Designing a nanobody against an IS110 family transposase

The target is an IS110 family transposase from Allobaculum, possibly a single domain of it: MTIQIQKSVCAGLDVHKNNVYACVCCSVKDPKTNVDVLKLKSKKFRSNHTDLSEMCDWILEMTKKILKSQPHDPIDVYMESTGKYSTPVYNVCEEKKLIPHIVNPKHVRMITGQKTDQKDAAWIAELGINGLLRESYIPERRI

The starting nanobody, numbered sequentially rather than by an antibody scheme, is: DVQLQASGGGSVQAGGSLRLSCVASQNISDFNIVGWYRQVPGSQRERVALIFGGFPAYAGSVEGRFTISRDNAKNSIYLQMNNLKPEDSAVYYCRAGRRRFYWGQGTQVTVSS

Computed backbone of the complex, before any changes:
């Protein structure tokens, strides 16, 4: 049985008006070493309903390819609030049985400093898979 | 590959203290997450404490009693455990990394009533 220290998979989304950048992050235990390795896959999708549905299917497909027979919980999907652009993405994720979460950009900056890196989806996924976007850590840090 | 070596476990009476140490075989300044986990036989390994971006976080059962710290100059991660309870008895493991996360070997902590 794999040790359940944190989630084996999550996704991060960088939501824009016309595009969504998605990153699936999986934690794989290397059978030869005492090491957990994060494996990331990224892809760009347009923001229409059909392409967002494909994005969710892609998240599910990449998870199967990377984790293979490794068991996992339902996939948490994290995105920062972008006003009206994140709501359609959230709704499609729910339709596809993913577990979407909208996170406060201020809290993300607090955890990581002021990063303006173009790898926002990957960074959000890395924070999510390490349990740093879960309530037990973020709500207990008051600035 | 980074080797982590945990030490400092032992037997103490309830209310006592122990300090766990975890020494890395190379510089850990680039590690953005360091932490301590524990496991009781027959149970899953659980997170006890971690540091990310200078922010320590604790399991509710140990908050106020345990303090995690790191010393990058010594390539070391510490867990100060105060007011120990029998429920804290477990094998303790350190874990650290950035995208590759390394585990230390366990160190046994036994707290007697």
């Amino acid at each position: 049985m794999t040790i359940q220290i944190q989630k084996s998979v999550c996704a991060g989304l960088d939501v824009h008006k016309n595009n969504v950048y998605a990153c699936v992050c999986c934690s794989v235990k290397d059978p030869k070493t005492n090491v957990d390795v994060l494996k990331l896959k990224s892809k760009k999708f347009r923001s229409n309903h059909t392409d967002l549905s494909e994005m969710c299917d892609w998240i599910l497909e990449m998870t199967k390819k990377i984790l293979k027979s490794q068991p996992h919980d339902p996939i948490d999907v994290y995105m920062e609030s972008t006003g009206k652009y994140s709501t359609p993405v959230y709704n499609v994720c729910e339709e596809k049985k993913l577990i979407p979460h909208i996170v406060n950009p201020k809290h993300v900056r607090m955890i990581t400093g002021q990063k303006t890196d173009q790898k926002d989806a990957a960074w959000i996924a890395e924070l999510g898979i390490n349990g740093l976007l879960r309530e037990s850590y973020i709500p207990e840090r008051r600035i | 590959d980074v080797q982590l070596q945990a030490s400092g476990g032992g037997s103490v009476q309830a209310g006592g203290s122990l300090r766990l140490s975890c020494v890395a075989s190379q510089n850990i300044s680039d590690f953005n997450i360091v932490g301590w986990y524990r496991q009781v036989p027959g149970s899953q390994r659980e997170r006890v404490a971690l540091i990310f971006g200078g922010f320590p976080a604790y399991a509710g059962s140990v908050e106020g009693r345990f303090t995690i710290s790191r010393d990058n100059a010594k390539n070391s991660i510490y867990l100060q455990m105060n007011n120990l309870k029998p429920e804290d008895s477990a094998v303790y493991y350190c874990r650290a990394g950035r995208r590759r996360f390394y585990w230390g070997q366990g160190t046994q902590v036994t707290v007697s009533s």

All the structures and effects here come from computation, and none from experiment.

We begin with I33→S, in the nanobody's CDR1, and it is predicted to boost binding. The isoleucine rests against the target's N130, whereas serine only grazes it. The binder's F52 now reaches N130 and lets go of the target's I111, and new contacts form with the target's M1. Perhaps a small polar residue leaves more room around the asparagine. This design becomes our baseline, the one to beat.

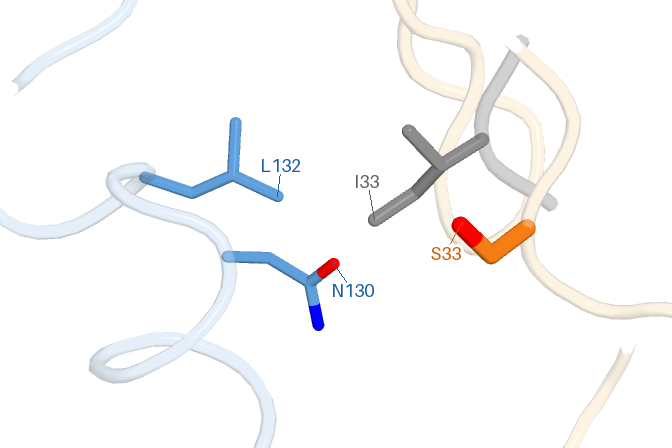
I33→S beside the target's N130 and L132, with the old side chain in gray, the new one in orange and target residues in blue. Only one of the repeated predictions is pictured each time, with dashes for its possible hydrogen bonds; the discussion ignores those that don't recur across predictions.

Next, A59→I in CDR2 and F101→E in CDR3 are strongly disfavored by the calculation, which finds no reliable way to seat the nanobody. In the baseline, A59 just brushes the target's I3, while F101 lies against the target's D36 and L38 and makes a backbone hydrogen bond with D36. Glutamate would bring one negative charge up to another, a plausible problem, though we cannot separate it from the added bulk at 59.

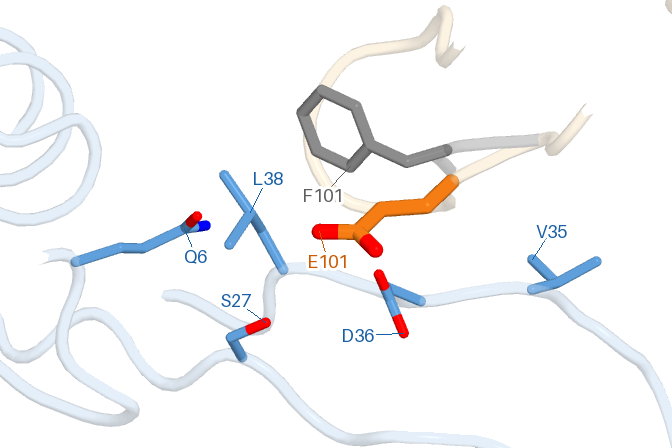
F101→E, laid onto the baseline pose, with the target's V35, D36 and L38.

With F52→N and A57→D, both in CDR2, we expect a much weaker binder, and again the placement is uncertain. The F52 ring had covered the target's W123, L127, N130 and L132, a largely hydrophobic patch, and A57 had touched the target's M1 and I3. A small amide is probably a poor replacement for that ring, but the aspartate could also contribute.

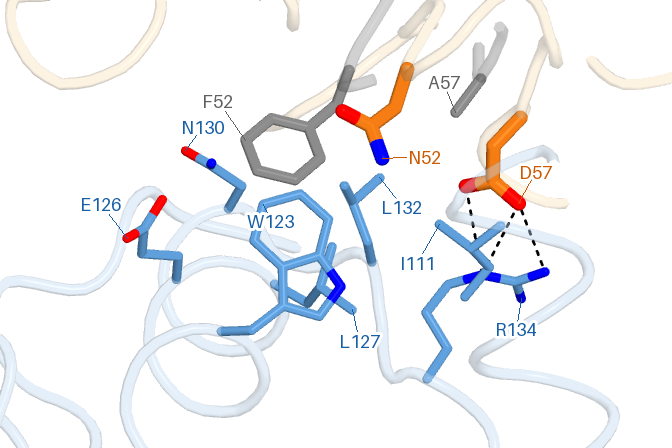
F52→N and A57→D with the target's W123, L127, L132 and R134.

What about A57→G alone? Predicted affinity is essentially unchanged. Glycine has no lasting contact with the target's M1 or I3, the nanobody shifts, and its framework residue R47 loses the target's I3, Q4 and Q6. These contacts near the start of the target chain appear dispensable. We keep the baseline.

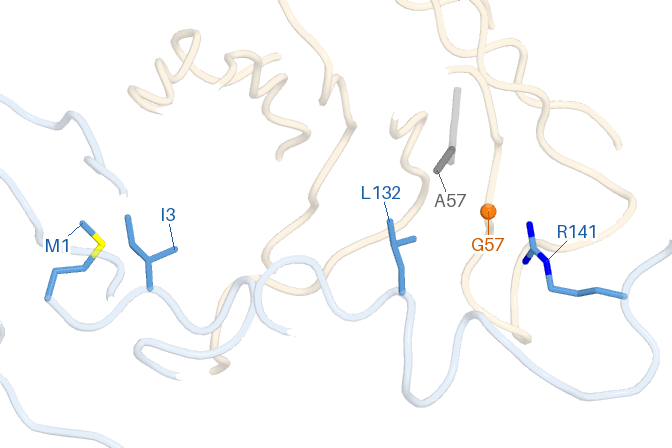
A57→G with the target's M1, I3 and L132.

Back in CDR3, the pair R100→V and F101→Y is favored by the calculation. Arginine lay on the target's V35, and valine lies on V37 instead, a natural hydrophobic partner. Tyrosine preserves the phenylalanine's backbone bond and its packing against the target's D36 and L38. Meanwhile the binder's N32 gains a hydrogen bond to the target's E126. Either substitution may be responsible, and both enter the baseline.

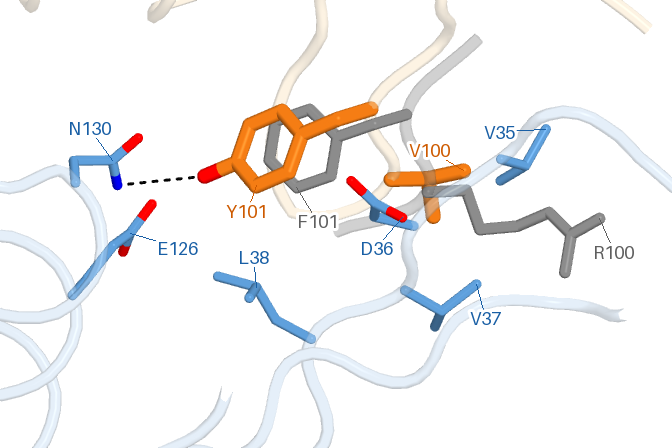
R100→V and F101→Y along the target's V35, D36, V37 and L38.

Staying in that loop, R95→S with Y102→K is predicted to diminish binding sharply, leaving no dependable model of the complex. The arginine had formed a salt bridge with the target's D36, and the tyrosine had covered the target's V35. Serine cannot pair charges, and lysine offers valine no broad face to lie against, so either loss might matter.

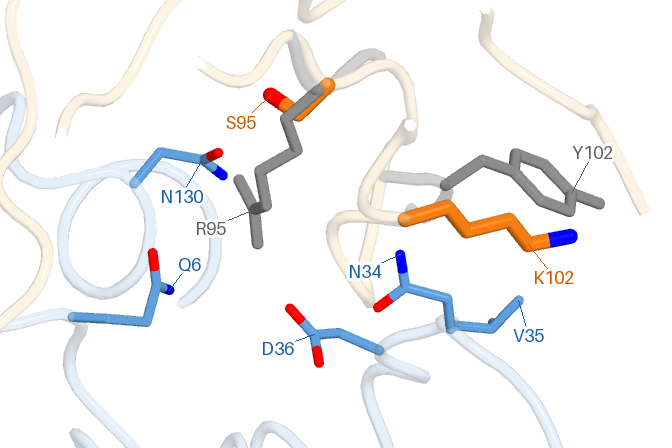
R95→S and Y102→K, laid onto the baseline pose, near the target's V35 and D36.

Now take F52→W and G53→R in CDR2, for which predicted affinity is lower. Tryptophan retains the target's W123, L127 and L132 but misses E126 and N130, which phenylalanine reaches. Arginine lies on the target's W123, where glycine had only skimmed I111. The binder's N32 and R99 also lose their polar links to the target's E126. The extra bulk may disturb the fit along this helix, and we leave both behind.

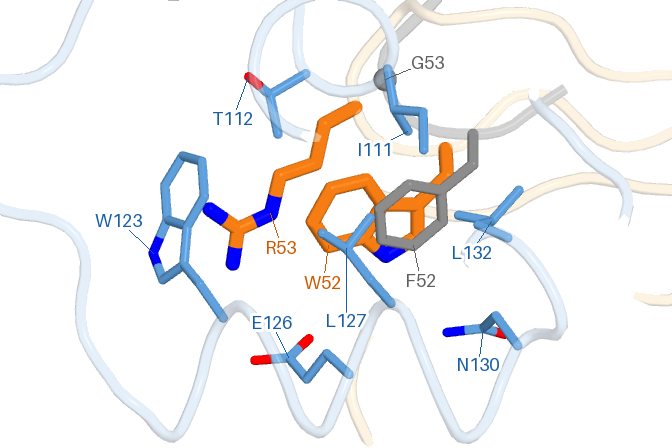
F52→W and G53→R with the target's I111, W123, E126 and L127.

The design carrying F55→G in CDR2 and R99→G in CDR3 is expected to be a far weaker binder. Position 55 loses its hold on the target's M110 and I111. Position 99 keeps its backbone hydrogen bond with the target's L38 but gives up packing on L38 and L40 and a salt bridge to E126. Besides removing these contacts, glycine may loosen both loops.

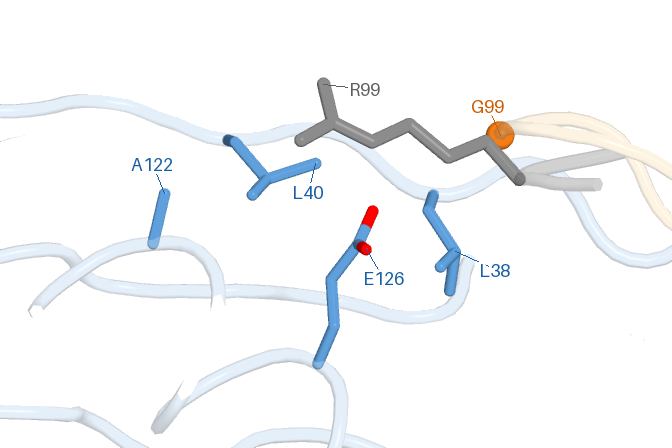
R99→G with the target's L38, L40 and E126.

Combining F52→R with R99→E is also heavily disfavored by the calculation, and no convincing pose emerges. Arginine would put a charge on the target's hydrophobic W123, L127 and L132, where the ring had been. Glutamate would face the target's E126, turning an attraction into a likely repulsion. The baseline stands.

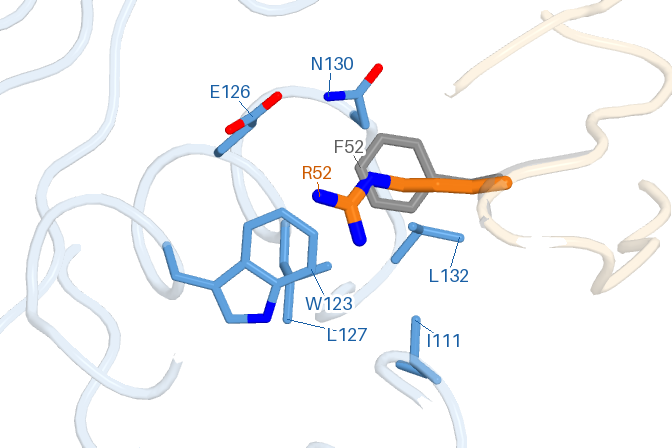
F52→R, laid onto the baseline pose, among the target's W123, L127 and L132.

When we make R99→N and Y101→L, predicted affinity stays about level. Asparagine loses the packing and the salt bridge to the target's E126, yet keeps the backbone bond with L38. Leucine reproduces the tyrosine's contacts with the target's D36 and L38. So the backbone pairing seems to matter more here than either particular side chain, which casts some suspicion on F55→G in the earlier glycine pair. We retain R99 and Y101.

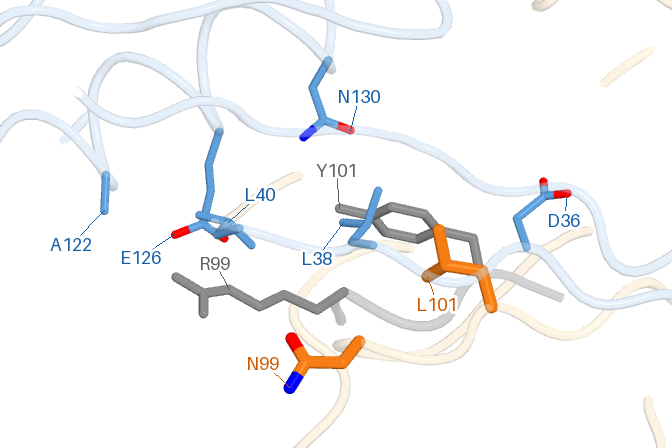
R99→N and Y101→L with the target's D36, L38, L40 and E126.

For F52→I with Y101→D, predicted affinity is far lower, and the nanobody has no well-defined position. Isoleucine is hydrophobic, but may not span the target's W123 to L132 patch as the flat ring does. Aspartate, like the earlier glutamate, would set an acid next to the target's D36 and L38. Each has a plausible cost, and this design cannot tell them apart.

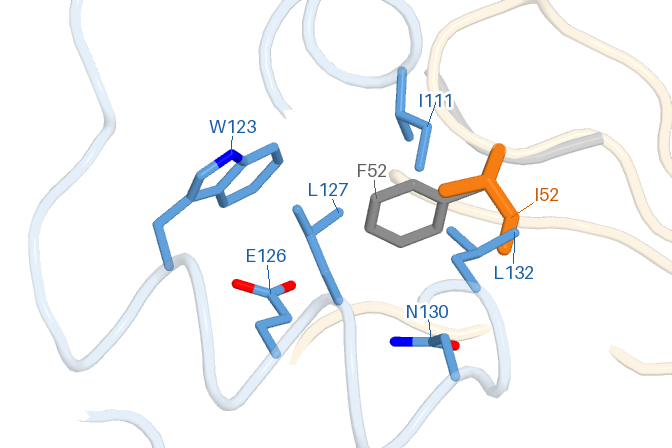
F52→I, laid onto the baseline pose, with the target's W123, L127 and L132.

The pair S33→L and Y101→F is predicted to diminish binding. Leucine presses on the target's N130, which serine hardly met, and the binder's F52 loses its contact there, reversing what we saw with I33→S. Phenylalanine keeps the backbone bond with the target's D36 and packs against L38, but no longer against D36. Crowding at 33 fits both designs, although the missing hydroxyl at 101 may count too. Neither is kept.

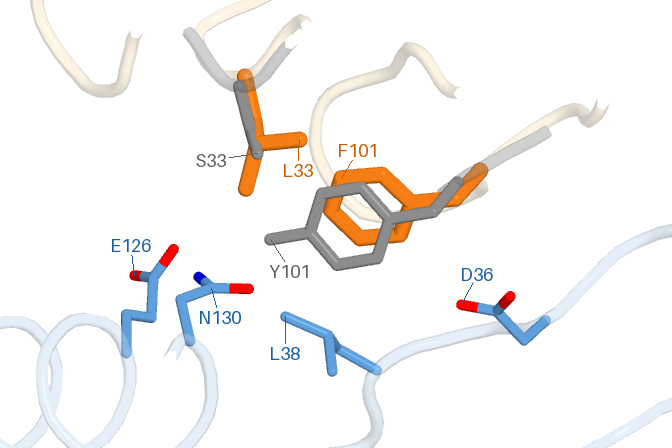
S33→L and Y101→F with the target's D36, L38 and N130.

F52→T together with Y102→R is expected to give a much weaker binder. Of the target patch under the ring, threonine touches only L132, abandoning W123, E126, L127 and N130. Arginine still lies on the target's V35, as tyrosine did. The contacts therefore point toward position 52, though the substitutions are not tested separately.

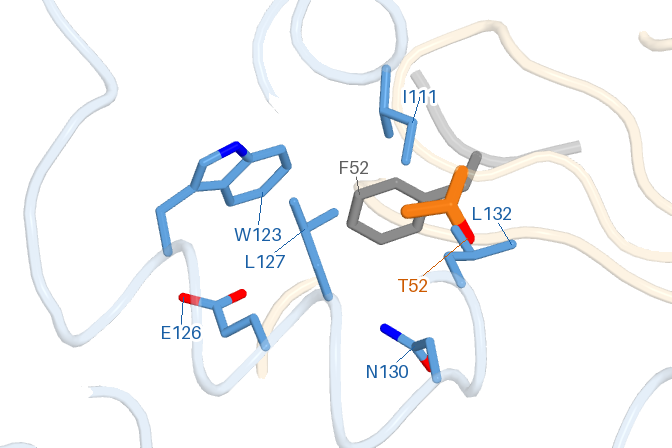
F52→T with the target's W123, E126, L127, N130 and L132.

Turning to G53→I and A57→D, we find the pair is predicted to boost binding. Isoleucine lies against the target's W123, which glycine did not reach. Alanine was only just in touch with the target's L132, while aspartate packs there and forms a salt bridge with R134. The binder's S33 also gains a hydrogen bond to the target's N130. Since this aspartate is tolerated here, F52→N looks the likelier cause of the earlier drop. Both substitutions join the baseline.

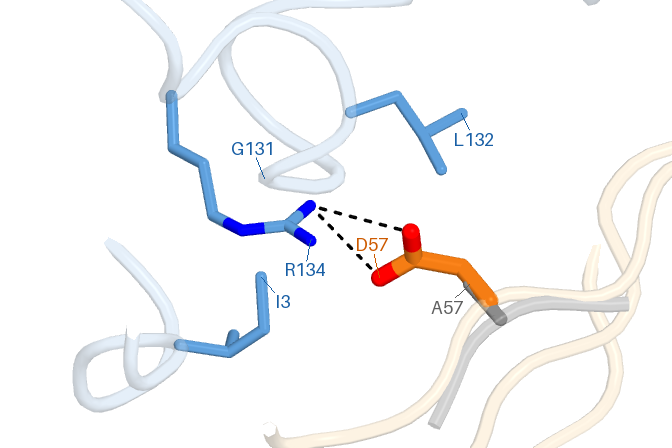
A57→D with the target's L132 and R134.

On that baseline, I53→N with F55→Y is expected to be a stronger binder. Asparagine stays against the target's W123 and adds hydrogen bonds to the backbone of I111 and T112, something isoleucine's side chain cannot do. Tyrosine keeps the target's M110 and I111 but releases L132. The binder's R95 trades its salt bridge with the target's D36 for a hydrogen bond to N130. The bonds from 53 are an attractive, unproven explanation, and we carry both substitutions forward.

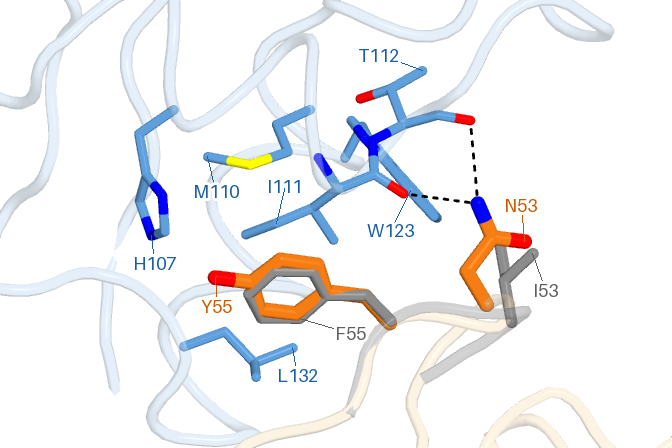
I53→N and F55→Y with the target's M110, I111, T112 and W123.

Then S33→Y in CDR1 with L50→D in CDR2 gives much lower predicted affinity and no trustworthy pose. Serine had been hydrogen bonded to the target's N130, and leucine had rested on the target's L132. A large ring would probably crowd the first site, and an acid would suit the second poorly. The baseline is unchanged.

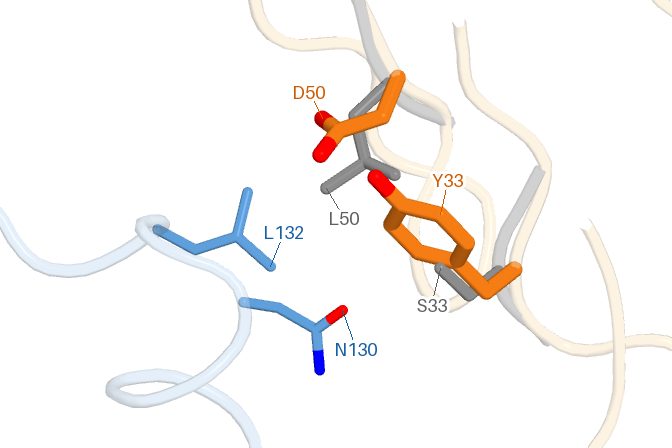
S33→Y and L50→D, laid onto the baseline pose, beside the target's N130 and L132.

The best design overall thus carries I33→S, G53→N, F55→Y, A57→D, R100→V and F101→Y. Its interface is modelled with confidence, and it is expected to be a far stronger binder than the start: DVQLQASGGGSVQAGGSLRLSCVASQNISDFNSVGWYRQVPGSQRERVALIFNGYPDYAGSVEGRFTISRDNAKNSIYLQMNNLKPEDSAVYYCRAGRRVYYWGQGTQVTVSS

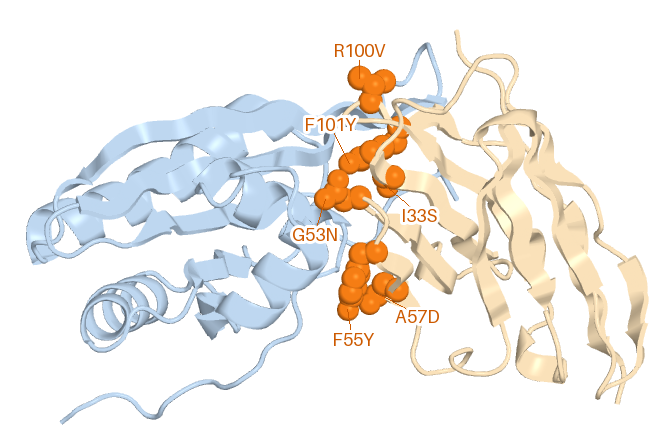
The whole final complex, with the target in pale blue, the nanobody in pale orange and the side chains that differ from the start as orange spheres.

So what does this target want? The predictions favor phenylalanine at binder position 52, spread over the target's W123, L127 and L132, with leucine at 50 also covering L132. Every replacement of F52 is disfavored, though always alongside another substitution. Nearby, they favor a small polar residue at 33 for the target's N130, an amide at 53 for the backbone of I111 and T112, and a ring at 55 on M110 and I111. Aspartate fits at 57, although its salt bridge to the target's R134 does not persist in the final model.

In CDR3, they favor backbone pairing from positions 99 and 101 to the target's L38 and D36. Tyrosine or leucine suits 101, valine at 100 meets the target's V37, and tyrosine at 102 covers V35. Arginine stays at 95, bonded to the target's N130, and arginine at 99 pairs with the target's E126 but appears replaceable by asparagine. With the caution that most substitutions come in pairs, the calculations argue against bulk at 33, acids at 50, 99 or 101, and giving up the side chains that cover the target's hydrophobic patches.